User: How does an antibody grip a largely helical surface where charged side chains lie among aromatic rings and small alanines? It has to cover the nonpolar parts while satisfying the charges beside them. The target is an acylphosphatase from Betaproteobacteria, and the binder is an Fv.

Target: MATSERVCRHLSIHGRVQGVWYRESMRQFAESRAITGWVRNRMDGSVEAMVQGAPEAVEAIIRWAHRGPEAAQVDRVDVSAGDGDFPTFEKRTTG

Starting binder: VH: EVQLQQSGPELEKPGASVKISCKASGYTFTKFAINWVKQSNGKSLEWIGNIYAGNGSASYNQKFKGRATLTVDKSSSTAYMQLKSLTSEDSAVYYCARFSDDTFGMAYWGQGTTLTVSS VL: DIQMTQSPASLSASVGETVTITCRASKNVGDFLAWYQQKQGKSPQLLVYNADKLAEGVPSRFSGSGSGTQFSLKINSLQPEDFGSYYCQHDFILPFTFGGGTKLEIK

Computed backbone of the complex, before any changes:
Amino acid sequence: MATSERVCRHLSIHGRVQGVWYRESMRQFAESRAITGWVRNRMDGSVEAMVQGAPEAVEAIIRWAHRGPEAAQVDRVDVSAGDGDFPTFEKRTTG
Amino acid sequence: EVQLQQSGPELEKPGASVKISCKASGYTFTKFAINWVKQSNGKSLEWIGNIYAGNGSASYNQKFKGRATLTVDKSSSTAYMQLKSLTSEDSAVYYCARFSDDTFGMAYWGQGTTLTVSS
Amino acid sequence: DIQMTQSPASLSASVGETVTITCRASKNVGDFLAWYQQKQGKSPQLLVYNADKLAEGVPSRFSGSGSGTQFSLKINSLQPEDFGSYYCQHDFILPFTFGGGTKLEIK
Repeated sequence: MATSERVCRHLSIHGRVQGVWYRESMRQFAESRAITGWVRNRMDGSVEAMVQGAPEAVEAIIRWAHRGPEAAQVDRVDVSAGDGDFPTFEKRTTG
Repeated sequence: EVQLQQSGPELEKPGASVKISCKASGYTFTKFAINWVKQSNGKSLEWIGNIYAGNGSASYNQKFKGRATLTVDKSSSTAYMQLKSLTSEDSAVYYCARFSDDTFGMAYWGQGTTLTVSS
Repeated sequence: DIQMTQSPASLSASVGETVTITCRASKNVGDFLAWYQQKQGKSPQLLVYNADKLAEGVPSRFSGSGSGTQFSLKINSLQPEDFGSYYCQHDFILPFTFGGGTKLEIK
């Protein structure tokens, strides 16, 4: 295998996770580590993300997501297979 | 091979501005952030900020916000740090640095740029 | 901001000795902690990432440990090339912050 594997995961993040700088903190973490994808607030109060990159980097942002920024209280992170090809990491509008 | 090559030493007077460059090679510049770190008195390390080369998004340590400006030039694969309103407290060595592909931490460092601010 | 308190500030040791440097975070940083070595006049070099993982090319006499708020760097059987300064740094949230450094000198 001549090339590094890239993986993609979908995250559904539950708890007190909106209004606590969660999306911006995740973008900062991702951009520091060459992770691409997106993050958005959901109407039900959760945060949703798609994270793509090297396996170890994706594993790290998932670990980070369980903690989040200081003001967050993360109760659960649901991780599933993701898809897509993302050139950057972006914050998306609420949906 | 990943390399970060910084511009040469700077000598400035208080109140002036300086712009330090960091030319990247050996990787896809737009995929990574460039971090800037100040080292005072050959000892204390402070993170100034970083800039994601893909979209130019910069984040700053509050201590430097308003005085430091981070930019990138994608066509030359070069990151810049401008520091204005210089004081003697800005005399330091300034580094650019990048995280590794598969690991964390700043795995690649420029050689450093010495800034001397004196009257 | 998360403060990193590193101790000792300086340490004298002989070749062949084992030393331990500690780092305390003011807030929980998980395992998002790195250790750097800096030799006089040179740029820092990454030694340890994620608290206990050795960077590529780093000799196995170096080891990192800890999580949360307390971390250690241990250097077994010191070699002449190990003398210099050592820094911890968290990369959990911005701003990233460094410990004050430990200068390891030859006794």

Advisor: All structures and outcomes here are computed, with no experiment behind them. Numbering runs sequentially along each chain, following no antibody scheme. Binder residues carry VH or VL, and unlabelled residues are the target's. Each round is compared with the parent sequence, the best design so far.

User: What would you expect VH Asp102Gln + VL Phe96Ala to do to binding?

Advisor: Probably weaken it greatly. In the parent sequence, VH Asp102 in CDR-H3 only grazes Ala54 and Glu56, and VL Phe96 in CDR-L3 brushes Ser32. The variant has no reliable docked structure. Such light contacts do not explain the loss, and neither substitution can be blamed alone.

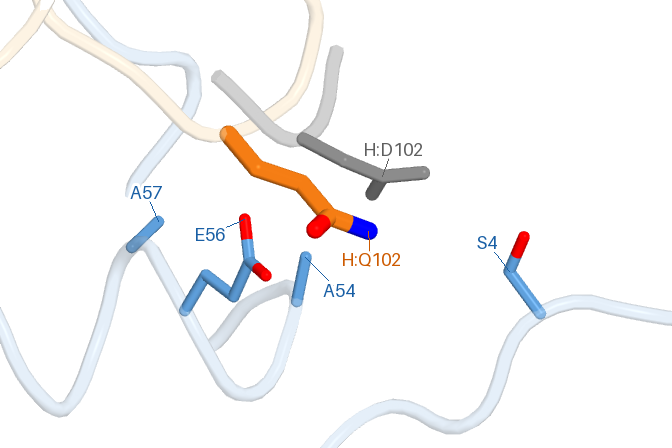
VH Asp102Gln overlaid on the parent pose, with the old side chain gray, the new one orange, and target Ser4, Ala54, Glu56 and Ala57 blue. These views use one predicted model apiece and draw its polar contacts as dashes; a bond that most other predictions lack is treated as absent in the text.

User: Is VH Thr103Val + VL Phe96Leu worth making?

Advisor: Probably not; binding is predicted to fall sharply. VH Thr103 starts out just reaching Glu56, and this variant cannot be placed confidently either. Both rounds remove the VL Phe96 ring, which may support the loops, but neither isolates it.

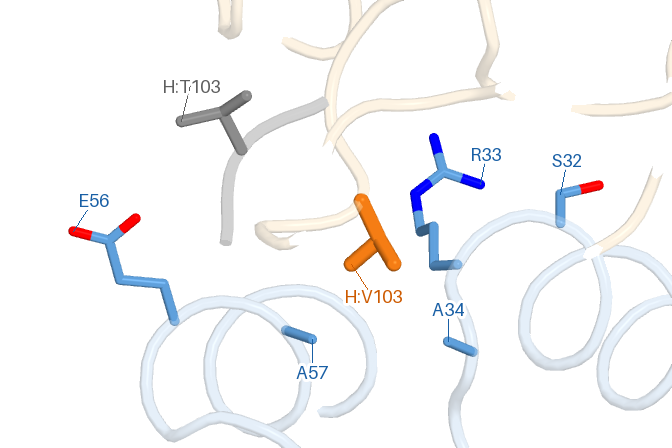
VH Thr103Val overlaid on the parent pose, near target Arg33, Glu56 and Ala57.

User: How would binding shift with VL Leu94Gln?

Advisor: It would likely weaken. Either side chain at this CDR-L3 position rests against Gln28. Elsewhere, VL Phe32 gains contact with Arg63 and VL Ile93 with Pro69, but hydrogen bonds from VH Asn50 to Ser32 and VH Ser57 to Arg27 disappear. The polar amide may shift the fit at CDR-H2's expense.

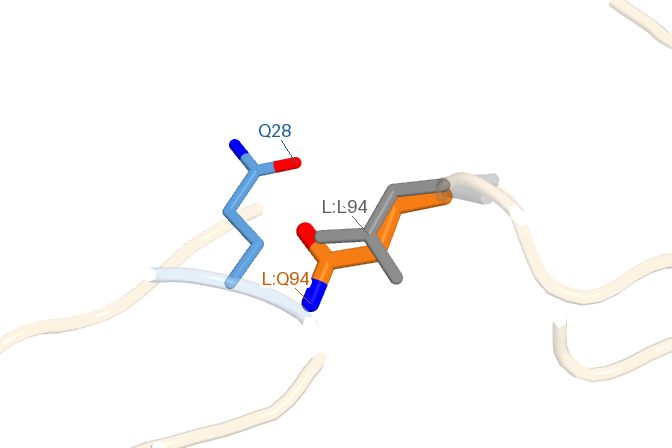
VL Leu94Gln beside target Gln28.

User: What do you expect from VH Phe104Pro?

Advisor: Much weaker predicted binding. VH Phe104 in CDR-H3 lies against Arg33, Ala57 and Ala60, and with proline no dependable pose emerges. Proline both removes the aromatic surface and restricts the backbone, and either could matter.

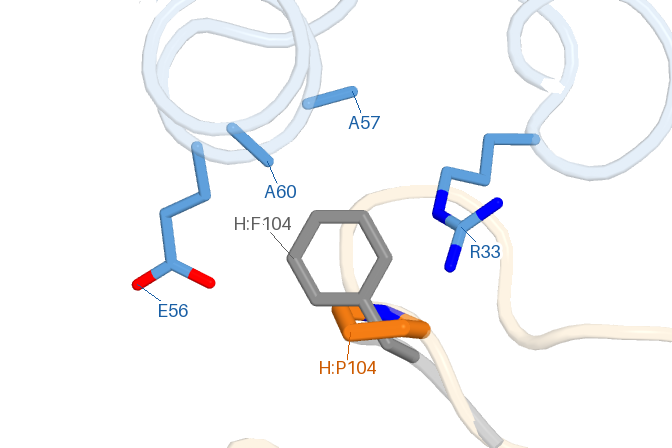
VH Phe104Pro overlaid on the parent pose, near target Arg33, Glu56, Ala57 and Ala60.

User: What about VH Thr103Tyr? Worth it?

Advisor: Not for binding; little change is expected, so the parent sequence stays. Threonine only skims Glu56, and tyrosine finds no lasting partner. The extra bulk apparently goes unused.

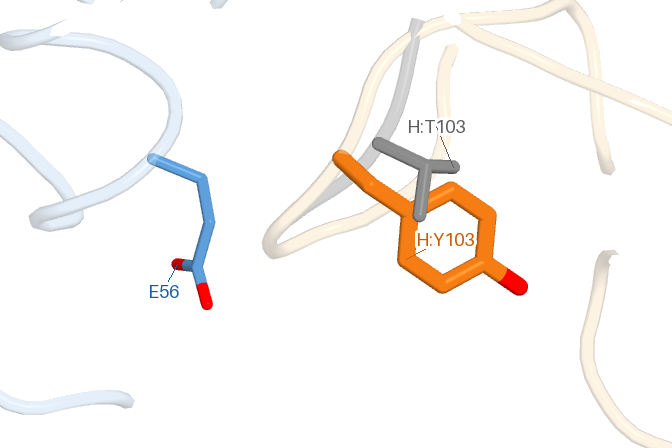
VH Thr103Tyr with target Glu56.

User: How would binding respond to VH Asn55Asp?

Advisor: It is predicted to weaken. VH Asn55 in CDR-H2 hydrogen-bonds to Glu31. Aspartate has nearly the same shape, but it cannot donate that bond and puts a negative charge beside the glutamate, so repulsion is a likely cause.

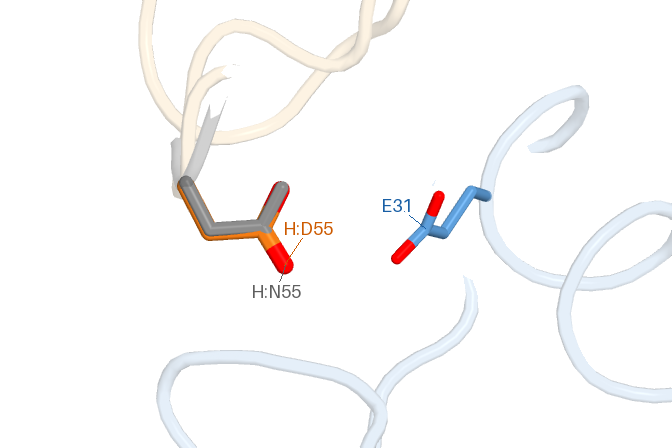
VH Asn55Asp beside target Glu31.

User: What would VL Phe92Lys do, if anything?

Advisor: Probably weaken binding. VL Phe92 in CDR-L3 nestles against Trp64 and Arg67 and makes a backbone hydrogen bond to Trp64. Lysine keeps the bond but loses the packing, presumably because a flexible, charged chain replaces a flat ring poorly.

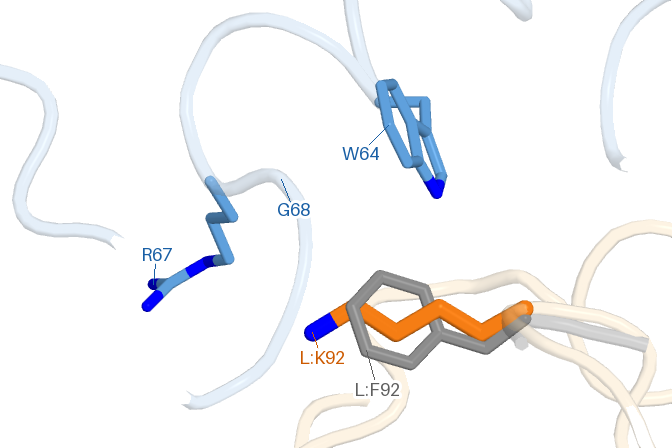
VL Phe92Lys with target Trp64, Arg67 and Gly68.

User: Would VL Phe32Asn be worthwhile?

Advisor: Probably not; a large drop in binding is predicted. VL Phe32 in CDR-L1 covers a nonpolar patch formed by Phe29, Ala60 and Trp64. Small, polar asparagine seems unable to do that job, and the variant has no trustworthy bound arrangement.

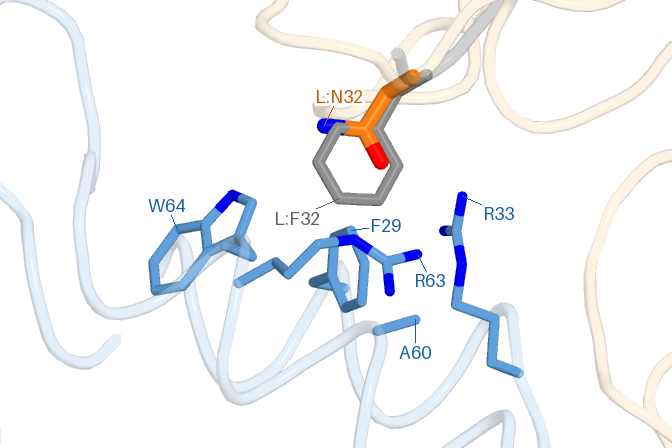
VL Phe32Asn with target Phe29, Ala60, Arg63 and Trp64.

User: How would binding change if the binder took on VH Tyr52Asp?

Advisor: It would likely weaken. VH Tyr52 in CDR-H2 leans on Glu31 and Thr88. Aspartate loses Thr88 and brings a like charge against Glu31, while the hydrogen bonds of VH Asn50 and VH Ser57 also go. As with VH Asn55Asp, an acid appears ill-suited beside Glu31.

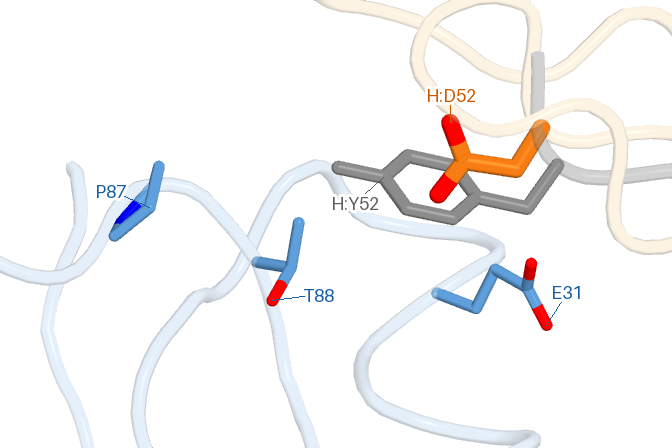
VH Tyr52Asp with target Glu31, Pro87 and Thr88.

User: What effect would you expect from VH Thr103Pro?

Advisor: Probably stronger binding, and this becomes the parent sequence. Where threonine hardly reaches Glu56, proline settles against Arg33 and Ala57, which VH Phe104 gives up. Since tyrosine adds nothing here, the benefit may come from proline shaping the loop and presenting a compact nonpolar ring.

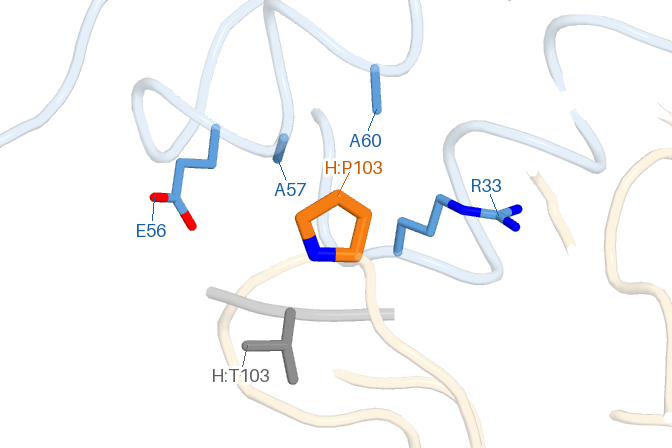
VH Thr103Pro with target Arg33, Glu56, Ala57 and Ala60.

User: Is VH Phe104Gln worth a try?

Advisor: Probably, yes. A gain in binding is predicted, and the substitution is carried forward. With VH Pro103 in place, VH Phe104 lies against Glu56, and glutamine keeps that contact. VH Asp102 gains a backbone-to-backbone hydrogen bond with Ala57, and framework VL Tyr49 gains a hydrogen bond to Glu56. An amide plausibly suits this acidic neighbour better than a phenyl ring does.

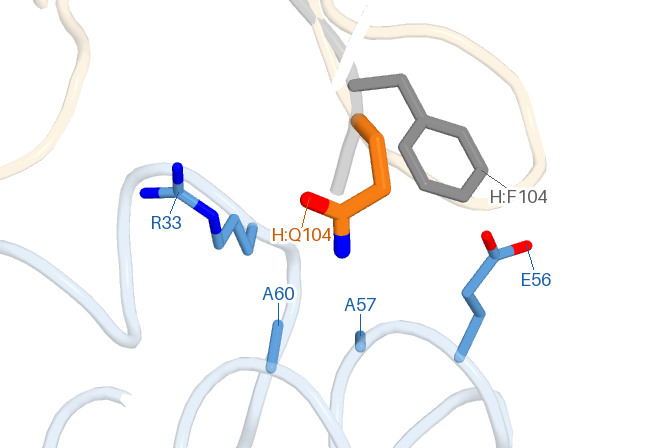
VH Phe104Gln with target Arg33, Glu56, Ala57 and Ala60.

User: How would VH Asp102Ser shift binding?

Advisor: It would probably stay about the same, so the parent sequence keeps aspartate. Serine replaces a like-charge encounter with Glu56 by a hydrogen bond, preserving both the packing there and the backbone bond with Ala57. That looks favorable, and the contacts do not explain why no gain follows.

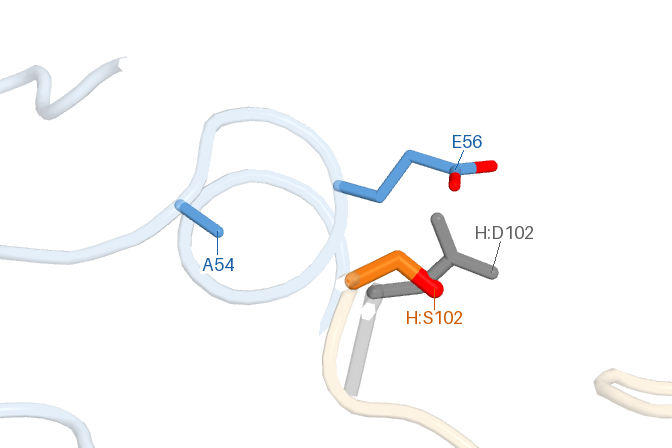
VH Asp102Ser with target Ala54 and Glu56.

User: What should VL Phe92Leu do to binding strength?

Advisor: It is expected to reduce it severely. Leucine only brushes Phe29, Trp64 and Arg67, losing both the ring's close fit and the backbone hydrogen bond to Trp64. A new contact between VL Phe32 and Arg63 does not compensate. Taken with lysine, this suggests that the position needs aromatic shape as well as hydrophobicity.

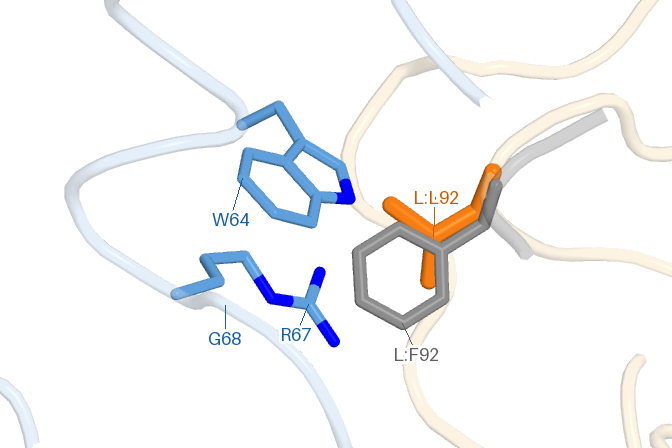
VL Phe92Leu with target Trp64, Arg67 and Gly68.

User: And VL Gly30Ile + VL Leu94Met, worth it?

Advisor: Probably, yes. Binding is predicted to improve, and both join the parent sequence. VL Gly30 in CDR-L1 has no stable target contact, whereas isoleucine reaches Arg67. VL Met94 stays against Gln28 and, unlike the earlier glutamine, is nonpolar. VL Ile93 now meets Trp64 and Pro69, and VL Phe96 rests on Ser32. Broader packing may explain the gain, though neither substitution can be credited separately.

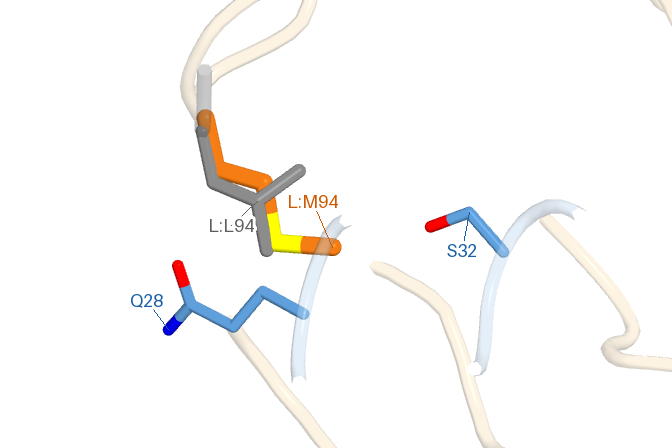
VL Leu94Met with target Gln28 and Ser32.

User: How would binding move with VH Asp101Tyr + VL Glu56Phe?

Advisor: It would likely weaken greatly, so neither is kept. Neither original residue holds a steady target contact. VH Tyr101 in CDR-H3 reaches Ala54, while VL Phe56 in CDR-L2 remains unengaged. Hydrogen bonds from VH Asn50 to Ser32 and VH Ser57 to Glu31 vanish, as does the packing of VH Pro103 against Arg33. The tyrosine might displace VH, but the pair leaves the cause open.

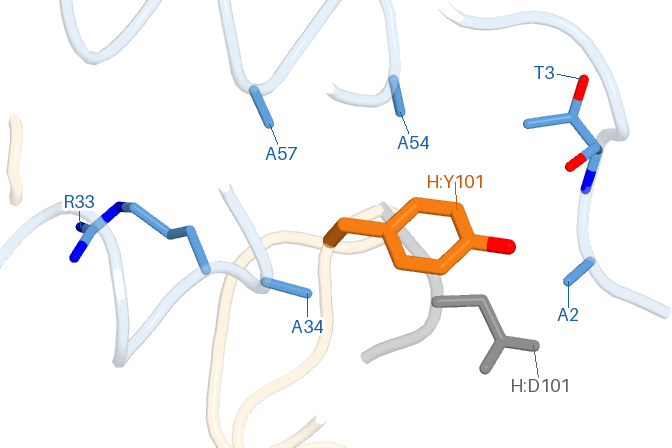
VH Asp101Tyr, with the old binder overlaid on the new pose, near target Arg33, Ala34, Ala54 and Ala57.

User: Which design comes out best overall?

Advisor: The one carrying VH Thr103Pro + VH Phe104Gln + VL Gly30Ile + VL Leu94Met. It is predicted to bind far better than the start, with a confidently modelled interface.

Final binder: VH: EVQLQQSGPELEKPGASVKISCKASGYTFTKFAINWVKQSNGKSLEWIGNIYAGNGSASYNQKFKGRATLTVDKSSSTAYMQLKSLTSEDSAVYYCARFSDDPQGMAYWGQGTTLTVSS VL: DIQMTQSPASLSASVGETVTITCRASKNVIDFLAWYQQKQGKSPQLLVYNADKLAEGVPSRFSGSGSGTQFSLKINSLQPEDFGSYYCQHDFIMPFTFGGGTKLEIK

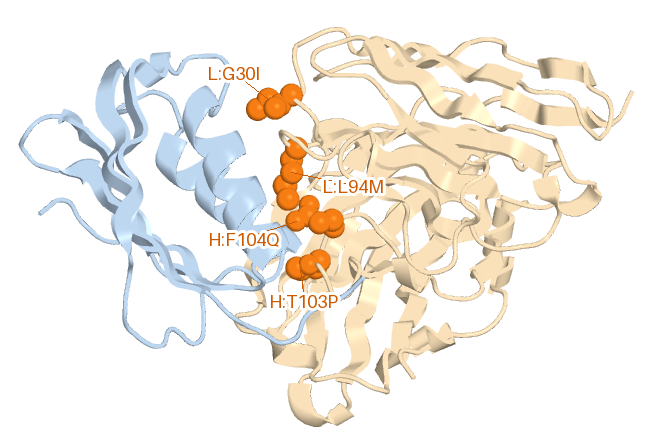
The whole final complex, with the target pale blue, the binder pale orange, and side chains that differ from the start as orange spheres.

User: So what does this target want from a binder?

Advisor: The predictions favor aromatic rings at VL Phe32 and VL Phe92 around the target's Trp64, extended by nonpolar packing from VL Ile30, VL Ile93 and VL Met94. In CDR-H3, they favor compact VH Pro103 against Arg33, followed by polar VH Gln104, which hydrogen-bonds to the backbone of Glu56 in the final model. Near Glu31, they favor the ring of VH Tyr52 and the neutral donor VH Asn55.

Salt bridges join VL Lys27 to Glu70, VL Asp31 to Arg63 and VL Asp91 to Arg33 in both the starting and final models, though no round tests them.

The predictions argue against acids beside Glu31, non-aromatic replacements at VL 32 or VL 92, glutamine at VL 94, proline at VH 104, and changes that cost the CDR-H2 hydrogen bonds. Keeping VL Phe96 also looks prudent, although that evidence comes only from paired substitutions.